# Mutating a nanobody against an aminotransferase domain protein

The starting design was a nanobody that sat against its target through CDR2, CDR3 and part of the framework. The target was an aminotransferase class I/class II domain-containing protein from Pseudomonadota.

Target sequence: MLRENLQTLDAWVQGEPLISYVKPQAGTTALLKYDLPIGSRDFCIRLLQRYGVMFTPGEALDVEGYLRIGFANNPEVLKSGLPRVSQFLRELAAELK

Starting nanobody sequence: AVQLQASGGGFVQPGGSLRLSCAASGFTGSVGDMGWFRQAPGKEREFVSYIFWDDGITYYEDSVKGRFTISRDNSKNTVYLQMNSLRAEDTATYYCAANDEDPGFFLVERYLYWGQGTQVTVSS

Structure prediction before any mutation:
Amino acid sequence: MLRENLQTLDAWVQGEPLISYVKPQAGTTALLKYDLPIGSRDFCIRLLQRYGVMFTPGEALDVEGYLRIGFANNPEVLKSGLPRVSQFLRELAAELK
Amino acid sequence: AVQLQASGGGFVQPGGSLRLSCAASGFTGSVGDMGWFRQAPGKEREFVSYIFWDDGITYYEDSVKGRFTISRDNSKNTVYLQMNSLRAEDTATYYCAANDEDPGFFLVERYLYWGQGTQVTVSS
Repeated sequence: MLRENLQTLDAWVQGEPLISYVKPQAGTTALLKYDLPIGSRDFCIRLLQRYGVMFTPGEALDVEGYLRIGFANNPEVLKSGLPRVSQFLRELAAELK
Repeated sequence: AVQLQASGGGFVQPGGSLRLSCAASGFTGSVGDMGWFRQAPGKEREFVSYIFWDDGITYYEDSVKGRFTISRDNSKNTVYLQMNSLRAEDTATYYCAANDEDPGFFLVERYLYWGQGTQVTVSS
């Protein structure tokens, strides 16, 4: 379950030009860096409101410009949720041009 | 069965204060993260505030930050929302919510349990 979820997350990150991270070697969370001119709190609130997906904003962790994702969850959470994040990234990129 | 009991709503004048409470029961393990949402008539339910159980990190919608404070009593599985400097636009039914998933990434519609709402009315 955890290894499968990390594979799912890693494949998604590799397919997202606006997202990067250092792939975790251990633990159940990862920090995702996003390449858009928006604060992490505003990012997370908009994502939650529009797509019903919740990240921990990097602002709350004193690492602005990042999001924390937990991946020790039911695989369905990642498989259903990550496409919504992709859609949101496209929406933001268009808005912030 | 998971239950969330929200209370503390009422009528208040602009500039006033209210404290909402939400007690959680029926979780098979530990209660996960908890938070507050609100819905005004004819509008979509919107996020207000959330507290992550493991590290106690809090997070607020922009329009309430600095006025509302979320807190938690771990011994009672209860979350509170202290609402200060209330405005007419804060008028809504306030819903508490909780999950039993690991924090950091979840789907609201699948993994968030909801309580009954408590009405907050701010009017002159």

All structures and binding outcomes here come from computation, not experiment. Numbering is sequential along each chain and follows no antibody scheme.

In CDR3, Phe105 nestled among target Val53, Phe55, Ile69, Val77, Leu78, Gly81 and Val85, a hydrophobic pocket. Around it, binder Gly104, Phe106 and Val108 made backbone hydrogen bonds with target Gly70, Met54 and Gly52, respectively, and binder Glu109 formed a salt bridge with target Arg84. CDR2 covered a surface including target Arg41, Met54 and Ala60, while framework Phe37 and Phe47 leaned on target Leu48. Each mutant was compared with the parent sequence, the best design at that point.

## p.Ile57Val + p.Gly104Glu

This pair left predicted affinity about the same and was not kept. The shorter Val57 retained target Ala60 but lost Leu61. Glu104 traded glycine's backbone bond to target Gly70 for packing on target Thr29 and Gly70, a hydrogen bond to Thr56 and a salt bridge with Arg68. The cost of taking a charge out of water may have offset these gains.

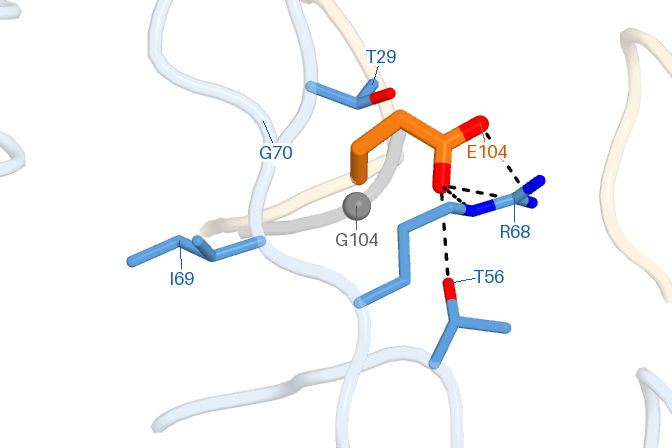
The p.Gly104Glu site with target Thr56, Arg68 and Gly70, showing the old side chain in gray, the new in orange and target residues in blue. Dashes in these pictures mark polar contacts in a single prediction; the text follows the consensus of the predictions, so the two can differ.

## p.Asp102Leu + p.Leu107Asn

These mutations were predicted to weaken binding, and the parent sequence stood. Binder Asp102 had only grazed target Ala72, whereas Leu107 had rested against target Val77 and Arg84. The mutant could not be placed reliably. A polar amide may suit that largely nonpolar contact poorly, although neither change was tested alone.

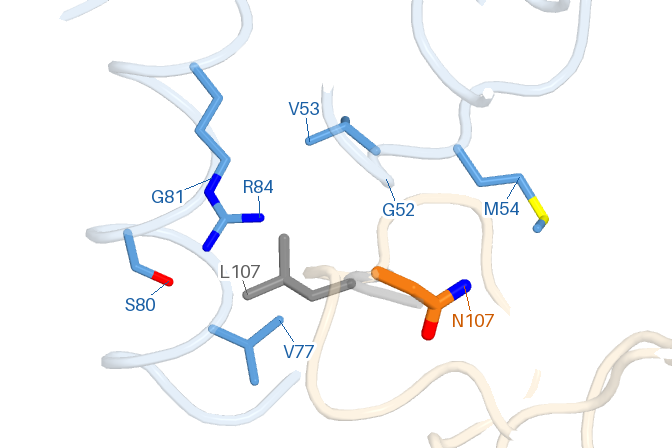
The p.Leu107Asn site with target Val77, Ser80, Gly81 and Arg84.

## p.Ile57Thr + p.Leu107Tyr

Predicted affinity fell with threonine at 57 and tyrosine at 107, so both were dropped. Binder Ile57 had contacted target Ala60 and Leu61, and binder Leu107 had met Val77 and Arg84. No dependable model emerged, but added polarity at both contacts, or the bulk of tyrosine, could have contributed.

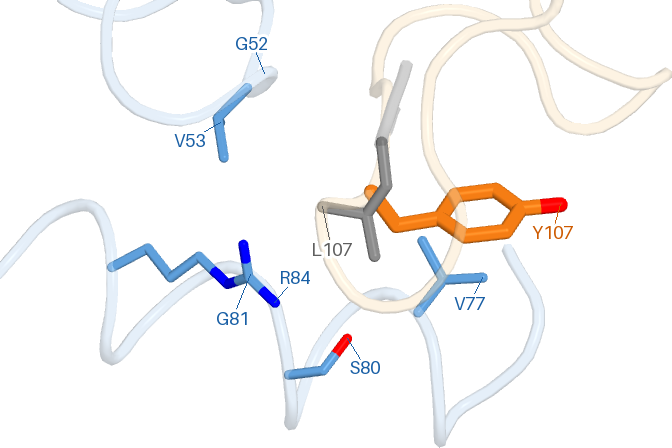
The p.Leu107Tyr mutation beside target Val53, Val77 and Arg84.

## p.Arg110Glu + p.Tyr111Ser

This mutant had essentially unchanged predicted affinity and did not replace the parent sequence. Binder Arg110 had just reached target Glu76. Glu110 formed a salt bridge with target Arg84, but binder Glu109 lost its own, so one acid merely substituted for another. Ser111 kept little of the tyrosine's contact with target Val77.

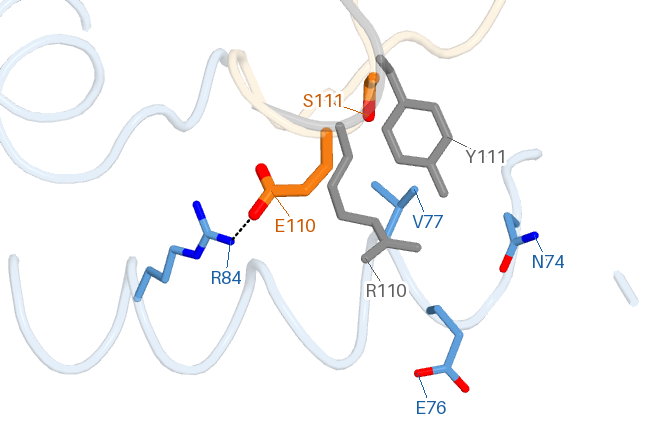
The p.Arg110Glu + p.Tyr111Ser sites with target Glu76, Val77 and Arg84.

## p.Asp55Gly + p.Leu107Pro

Together these mutations were predicted to weaken binding greatly, and the mutant was discarded. They removed the acid that had paired with target Arg68 and the leucine lying against target Val77 and Arg84. Glycine also loosens a backbone, while proline restricts it. Without a trustworthy structure, the loss could not be traced to either change.

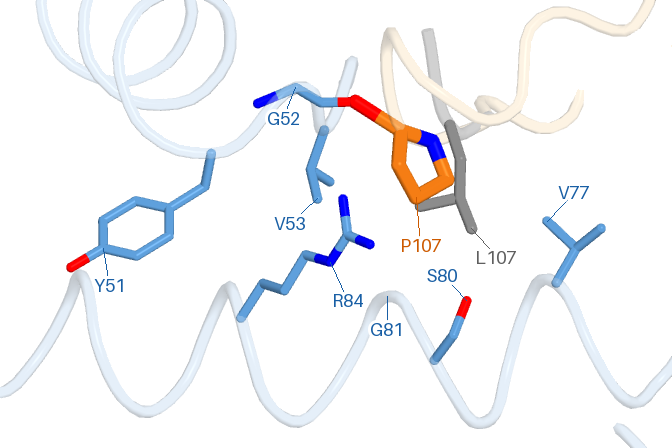
The p.Leu107Pro site with target Val77, Ser80, Gly81 and Arg84.

## p.Tyr50Met + p.Phe105Asp + p.Glu109Asp

Predicted affinity fell steeply for this triple mutant, which was set aside. Binder Tyr50 had covered target Met54, Phe105 had filled the pocket, and Glu109 had reached target Arg84. The new arrangement was uncertain. Burying a carboxylate among hydrophobic side chains is costly, making Asp105 a plausible cause, though the other changes may have added to the loss.

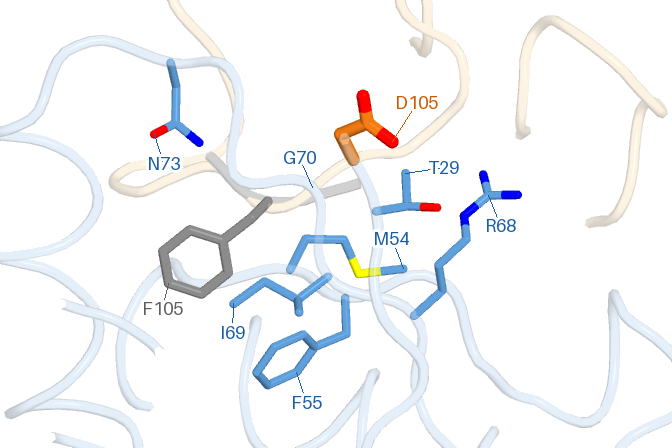
The p.Phe105Asp mutation near target Met54, Phe55 and Ile69.

## p.Phe105Tyr + p.Leu107Glu

This combination was predicted to weaken binding sharply and was rejected. Its contacts could not be modelled with confidence. Tyrosine added a hydroxyl to a ring that had been surrounded by nonpolar groups, which probably disfavored burial. Glu107 put a charge where leucine had touched target Val77, and any attraction to target Arg84 was insufficient to rescue the pair.

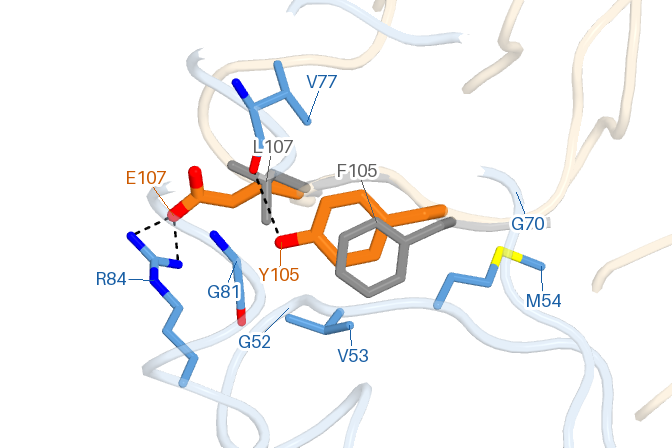
The p.Phe105Tyr + p.Leu107Glu sites with target Val53, Val77, Gly81 and Arg84.

## p.Glu101Pro + p.Val108Tyr

A large fall in predicted affinity followed these mutations, and neither was retained. Binder Glu101 had merely skirted target Asn73 and Asn74, but Val108 had both packed against and hydrogen-bonded to target Gly52. No reliable complex resulted. Tyrosine may have been too large for that close approach, or proline may have distorted the loop.

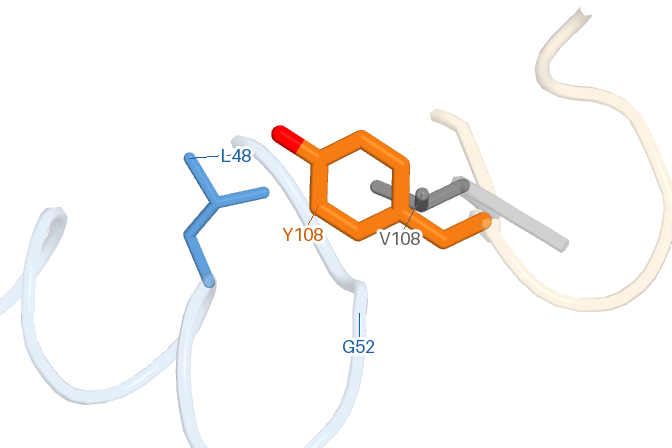
The p.Val108Tyr mutation with target Leu48 and Gly52.

## p.Phe106Gly + p.Leu107Pro + p.Arg110Glu

These mutations were predicted to strengthen binding, and all three entered the parent sequence. Gly106 kept the backbone bond to target Met54, and with the phenyl ring gone, binder Val108 and Tyr111 packed against that methionine. Pro107 retained target Val77 and Arg84 and added Ser80 and Gly81, while Glu110 remained peripheral. Binder Thr58 gained a backbone hydrogen bond to target Arg41, although binder Gly104 lost its bond to Gly70.

Pro107 had fared badly alongside p.Asp55Gly, so its value probably depended on context. A flexible glycine next door may have let the rigid ring settle against the target helix.

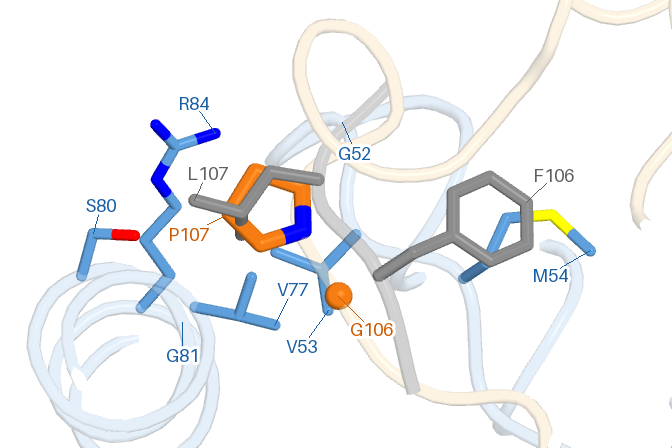
The p.Phe106Gly + p.Leu107Pro sites with target Met54, Val77, Ser80, Gly81 and Arg84.

## p.Phe105Trp + p.Gly106Ala

Predicted affinity fell far below that of the parent sequence, which was kept. Binder Phe105 had occupied the pocket, now including target Leu82, and Gly106 had bonded to the backbone of target Met54. The mutant had no convincing placement. Tryptophan may have overfilled the pocket, or alanine may have restricted the backbone before Pro107.

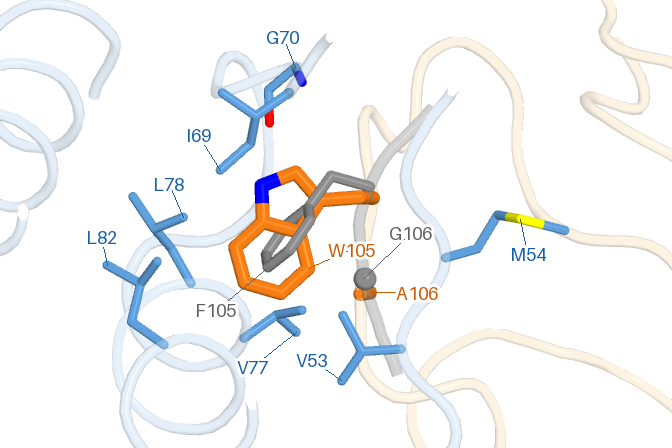
The p.Phe105Trp + p.Gly106Ala sites with target Met54, Ile69, Leu78 and Leu82.

## p.Pro103Asp + p.Pro107Leu

Replacing both prolines was predicted to weaken binding, so they stayed. Binder Pro103 had packed against target Gly70, which Asp103 only brushed. Leu107 held target Val77 and Arg84 but gave up Ser80 and Gly81, and binder Phe105 exchanged target Val85 for Val77. These shifts suggested a less snugly seated loop.

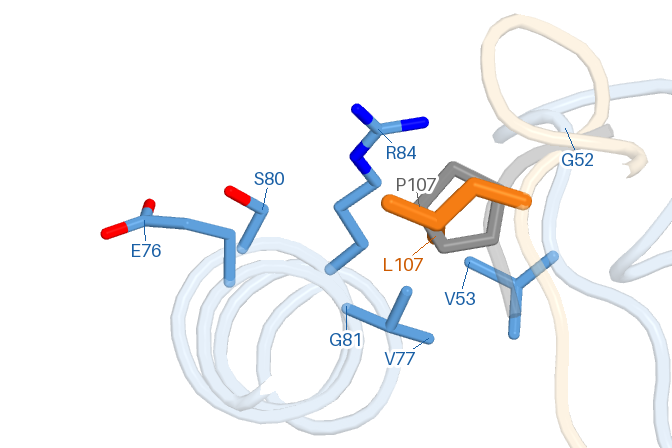
The p.Pro107Leu mutation beside target Val77, Ser80, Gly81 and Arg84.

## p.Glu109Asn + p.Glu110Val

With both glutamates replaced, predicted affinity fell heavily, and the mutant was abandoned. Binder Glu109 had paired with target Arg84, while Glu110 had lightly touched target Glu76, Val77 and Ser80. The new contacts were unresolved, but neither replacement could supply a negative charge for the arginine, a likely reason for the loss.

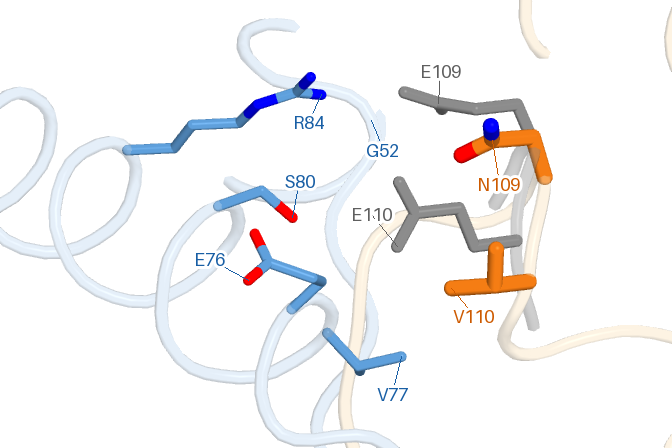
The p.Glu109Asn + p.Glu110Val sites with target Glu76, Ser80 and Arg84.

## p.Pro103Asn + p.Tyr111Leu

Predicted affinity rose with this pair, which was carried forward. Binder residue 103 moved its packing from target Gly70 to Asn73, a polar neighbor compatible with an amide. Leu111 preserved the tyrosine's contact with target Met54 using a smaller, wholly nonpolar side chain. Binder Asp54 also gained contact with target Leu61. Any of these differences might have helped.

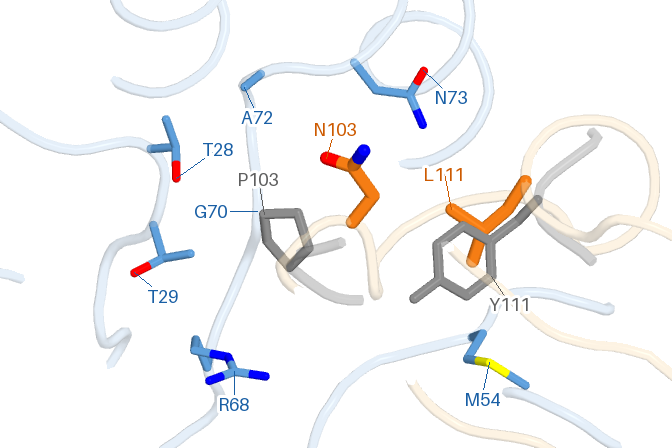
The p.Pro103Asn + p.Tyr111Leu sites with target Met54, Gly70 and Asn73.

## p.Asp54Ser + p.Asp55Gly

These CDR2 mutations were predicted to strengthen binding and joined the parent sequence. By this stage, binder Asp54 lay against target Leu61 and held the salt bridge with Arg68, while binder Asp55 touched target Ala60 close to target Asp62. Afterward, Ser54 only grazed Ala60 and Gly55 made no lasting contact. Relief of repulsion between the acids may have outweighed the lost salt bridge.

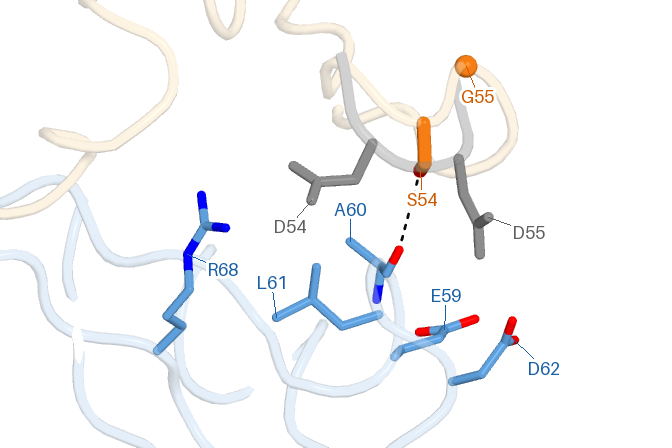
The binder's p.Asp54Ser + p.Asp55Gly sites with target Ala60, Leu61, Asp62 and Arg68.

## p.Phe105Tyr + p.Leu112Ile

This pair was predicted to weaken binding severely and was not adopted. Binder Phe105 had been enclosed in the pocket, whereas Leu112 had scarcely reached target Met54. Although no reliable structure was obtained, a second large loss involving Tyr105 suggested that the pocket tolerated a hydroxyl poorly.

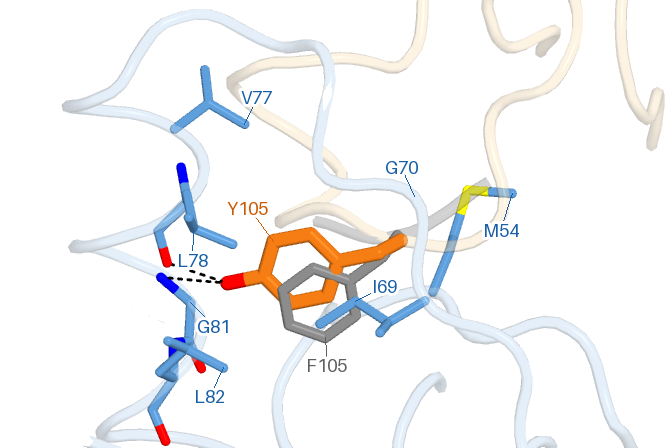
The p.Phe105Tyr mutation among target Ile69, Leu78, Gly81 and Leu82.

## p.Asp102Ser + p.Asn103Thr + p.Pro107Ser

Predicted affinity fell sharply with these three mutations, leaving the parent sequence in place. Ser102 loosened the aspartate's contact with target Thr29, and Thr103 made a backbone bond to target Gly70 in place of packing against Asn73. Ser107 kept only glancing contacts where proline had lain along the helix. The lost packing plausibly cost more than the new contacts returned.

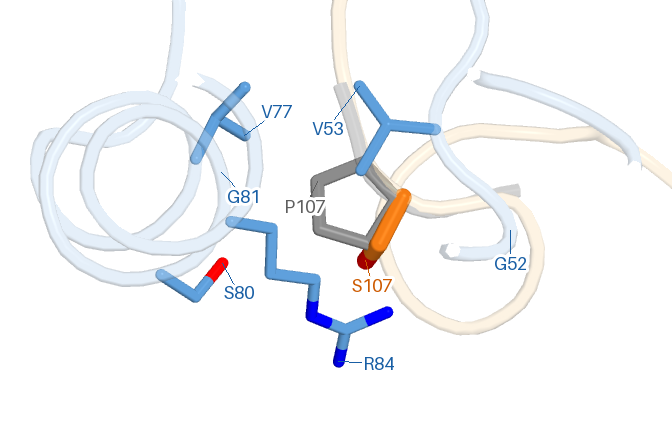
The p.Pro107Ser site with target Gly52, Val53, Ser80 and Arg84.

## p.Tyr59Val + p.Asp102Asn

A rise in predicted affinity made this mutant the parent sequence. Binder Val59 kept the tyrosine's contacts with target Arg41 and Ile45 but lost Cys44 and Pro57. Asn102 rested on target Thr29, as aspartate had, now without a charge. The contacts alone did not explain the gain.

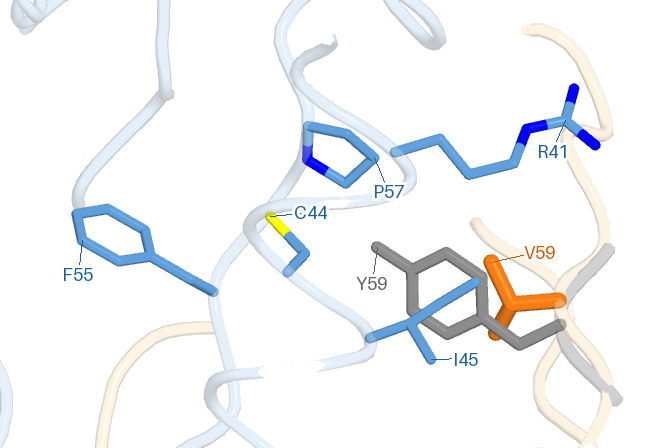
The p.Tyr59Val mutation with target Arg41, Cys44, Ile45 and Pro57.

## p.Gly106Leu + p.Val108Ala

These mutations were predicted to weaken binding greatly and were discarded. Binder Gly106 and Val108 had made backbone bonds to target Met54 and Gly52, with the valine packing against both. The mutant's position was uncertain. Leucine may have crowded or constrained the loop, while alanine offered less nonpolar surface.

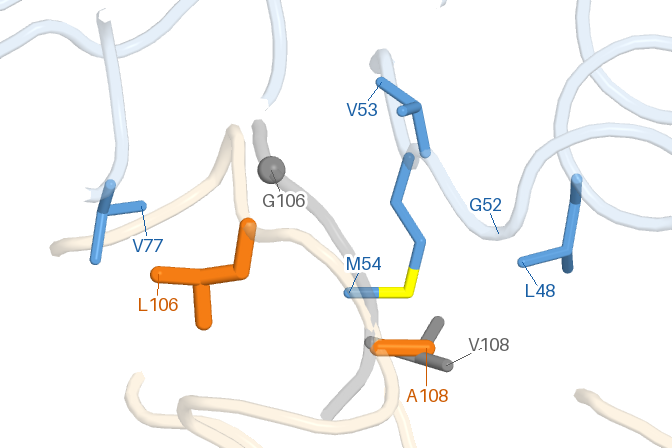
The p.Gly106Leu + p.Val108Ala sites with target Gly52, Val53 and Met54.

## The resulting design and the target's preferences

The best design carried p.Asp54Ser + p.Asp55Gly + p.Tyr59Val + p.Asp102Asn + p.Pro103Asn + p.Phe106Gly + p.Leu107Pro + p.Arg110Glu + p.Tyr111Leu. Its predicted affinity was far above that of the starting design, and its interface was modelled with confidence.

Final nanobody sequence: AVQLQASGGGFVQPGGSLRLSCAASGFTGSVGDMGWFRQAPGKEREFVSYIFWSGGITVYEDSVKGRFTISRDNSKNTVYLQMNSLRAEDTATYYCAANDENNGFGPVEELLYWGQGTQVTVSS

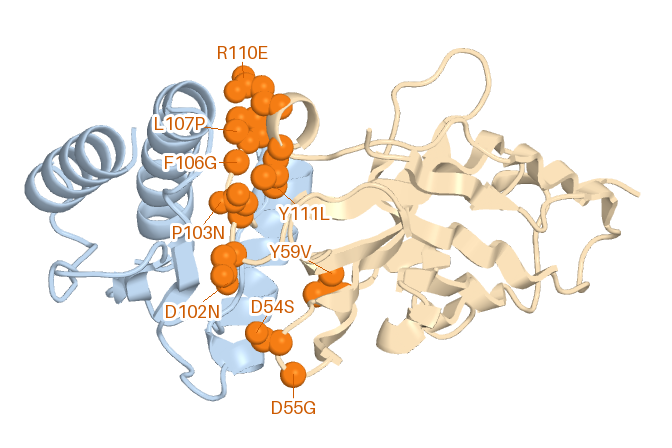
The whole final complex, with the target pale blue, the binder pale orange and side chains that differ from the start as orange spheres.

Because mutations always came in groups, preferences at single positions remain inferences. The predictions favored an interface built around binder residues 105 to 109. Phenylalanine at 105 filled the hydrophobic pocket, glycine at 106 bonded to the backbone of target Met54, and proline at 107 lay along the helix bearing target Val77 and Arg84. Valine at 108 met target Gly52, and glutamate at 109 complemented Arg84.

Around this core, the predictions favored nonpolar cover for target Met54 from binder Tyr50, Val108 and Leu111, with neutral residues at binder positions 54, 55, 102 and 103. Binder Phe47, Ile57 and Val59 supplied further hydrophobic packing. They disfavored combinations that put a polar or larger residue at 105, enlarged Gly106, placed polar side chains at 107, resized Val108 or removed both acids at 109 and 110. An added salt bridge or hydrogen bond did not reliably raise predicted affinity.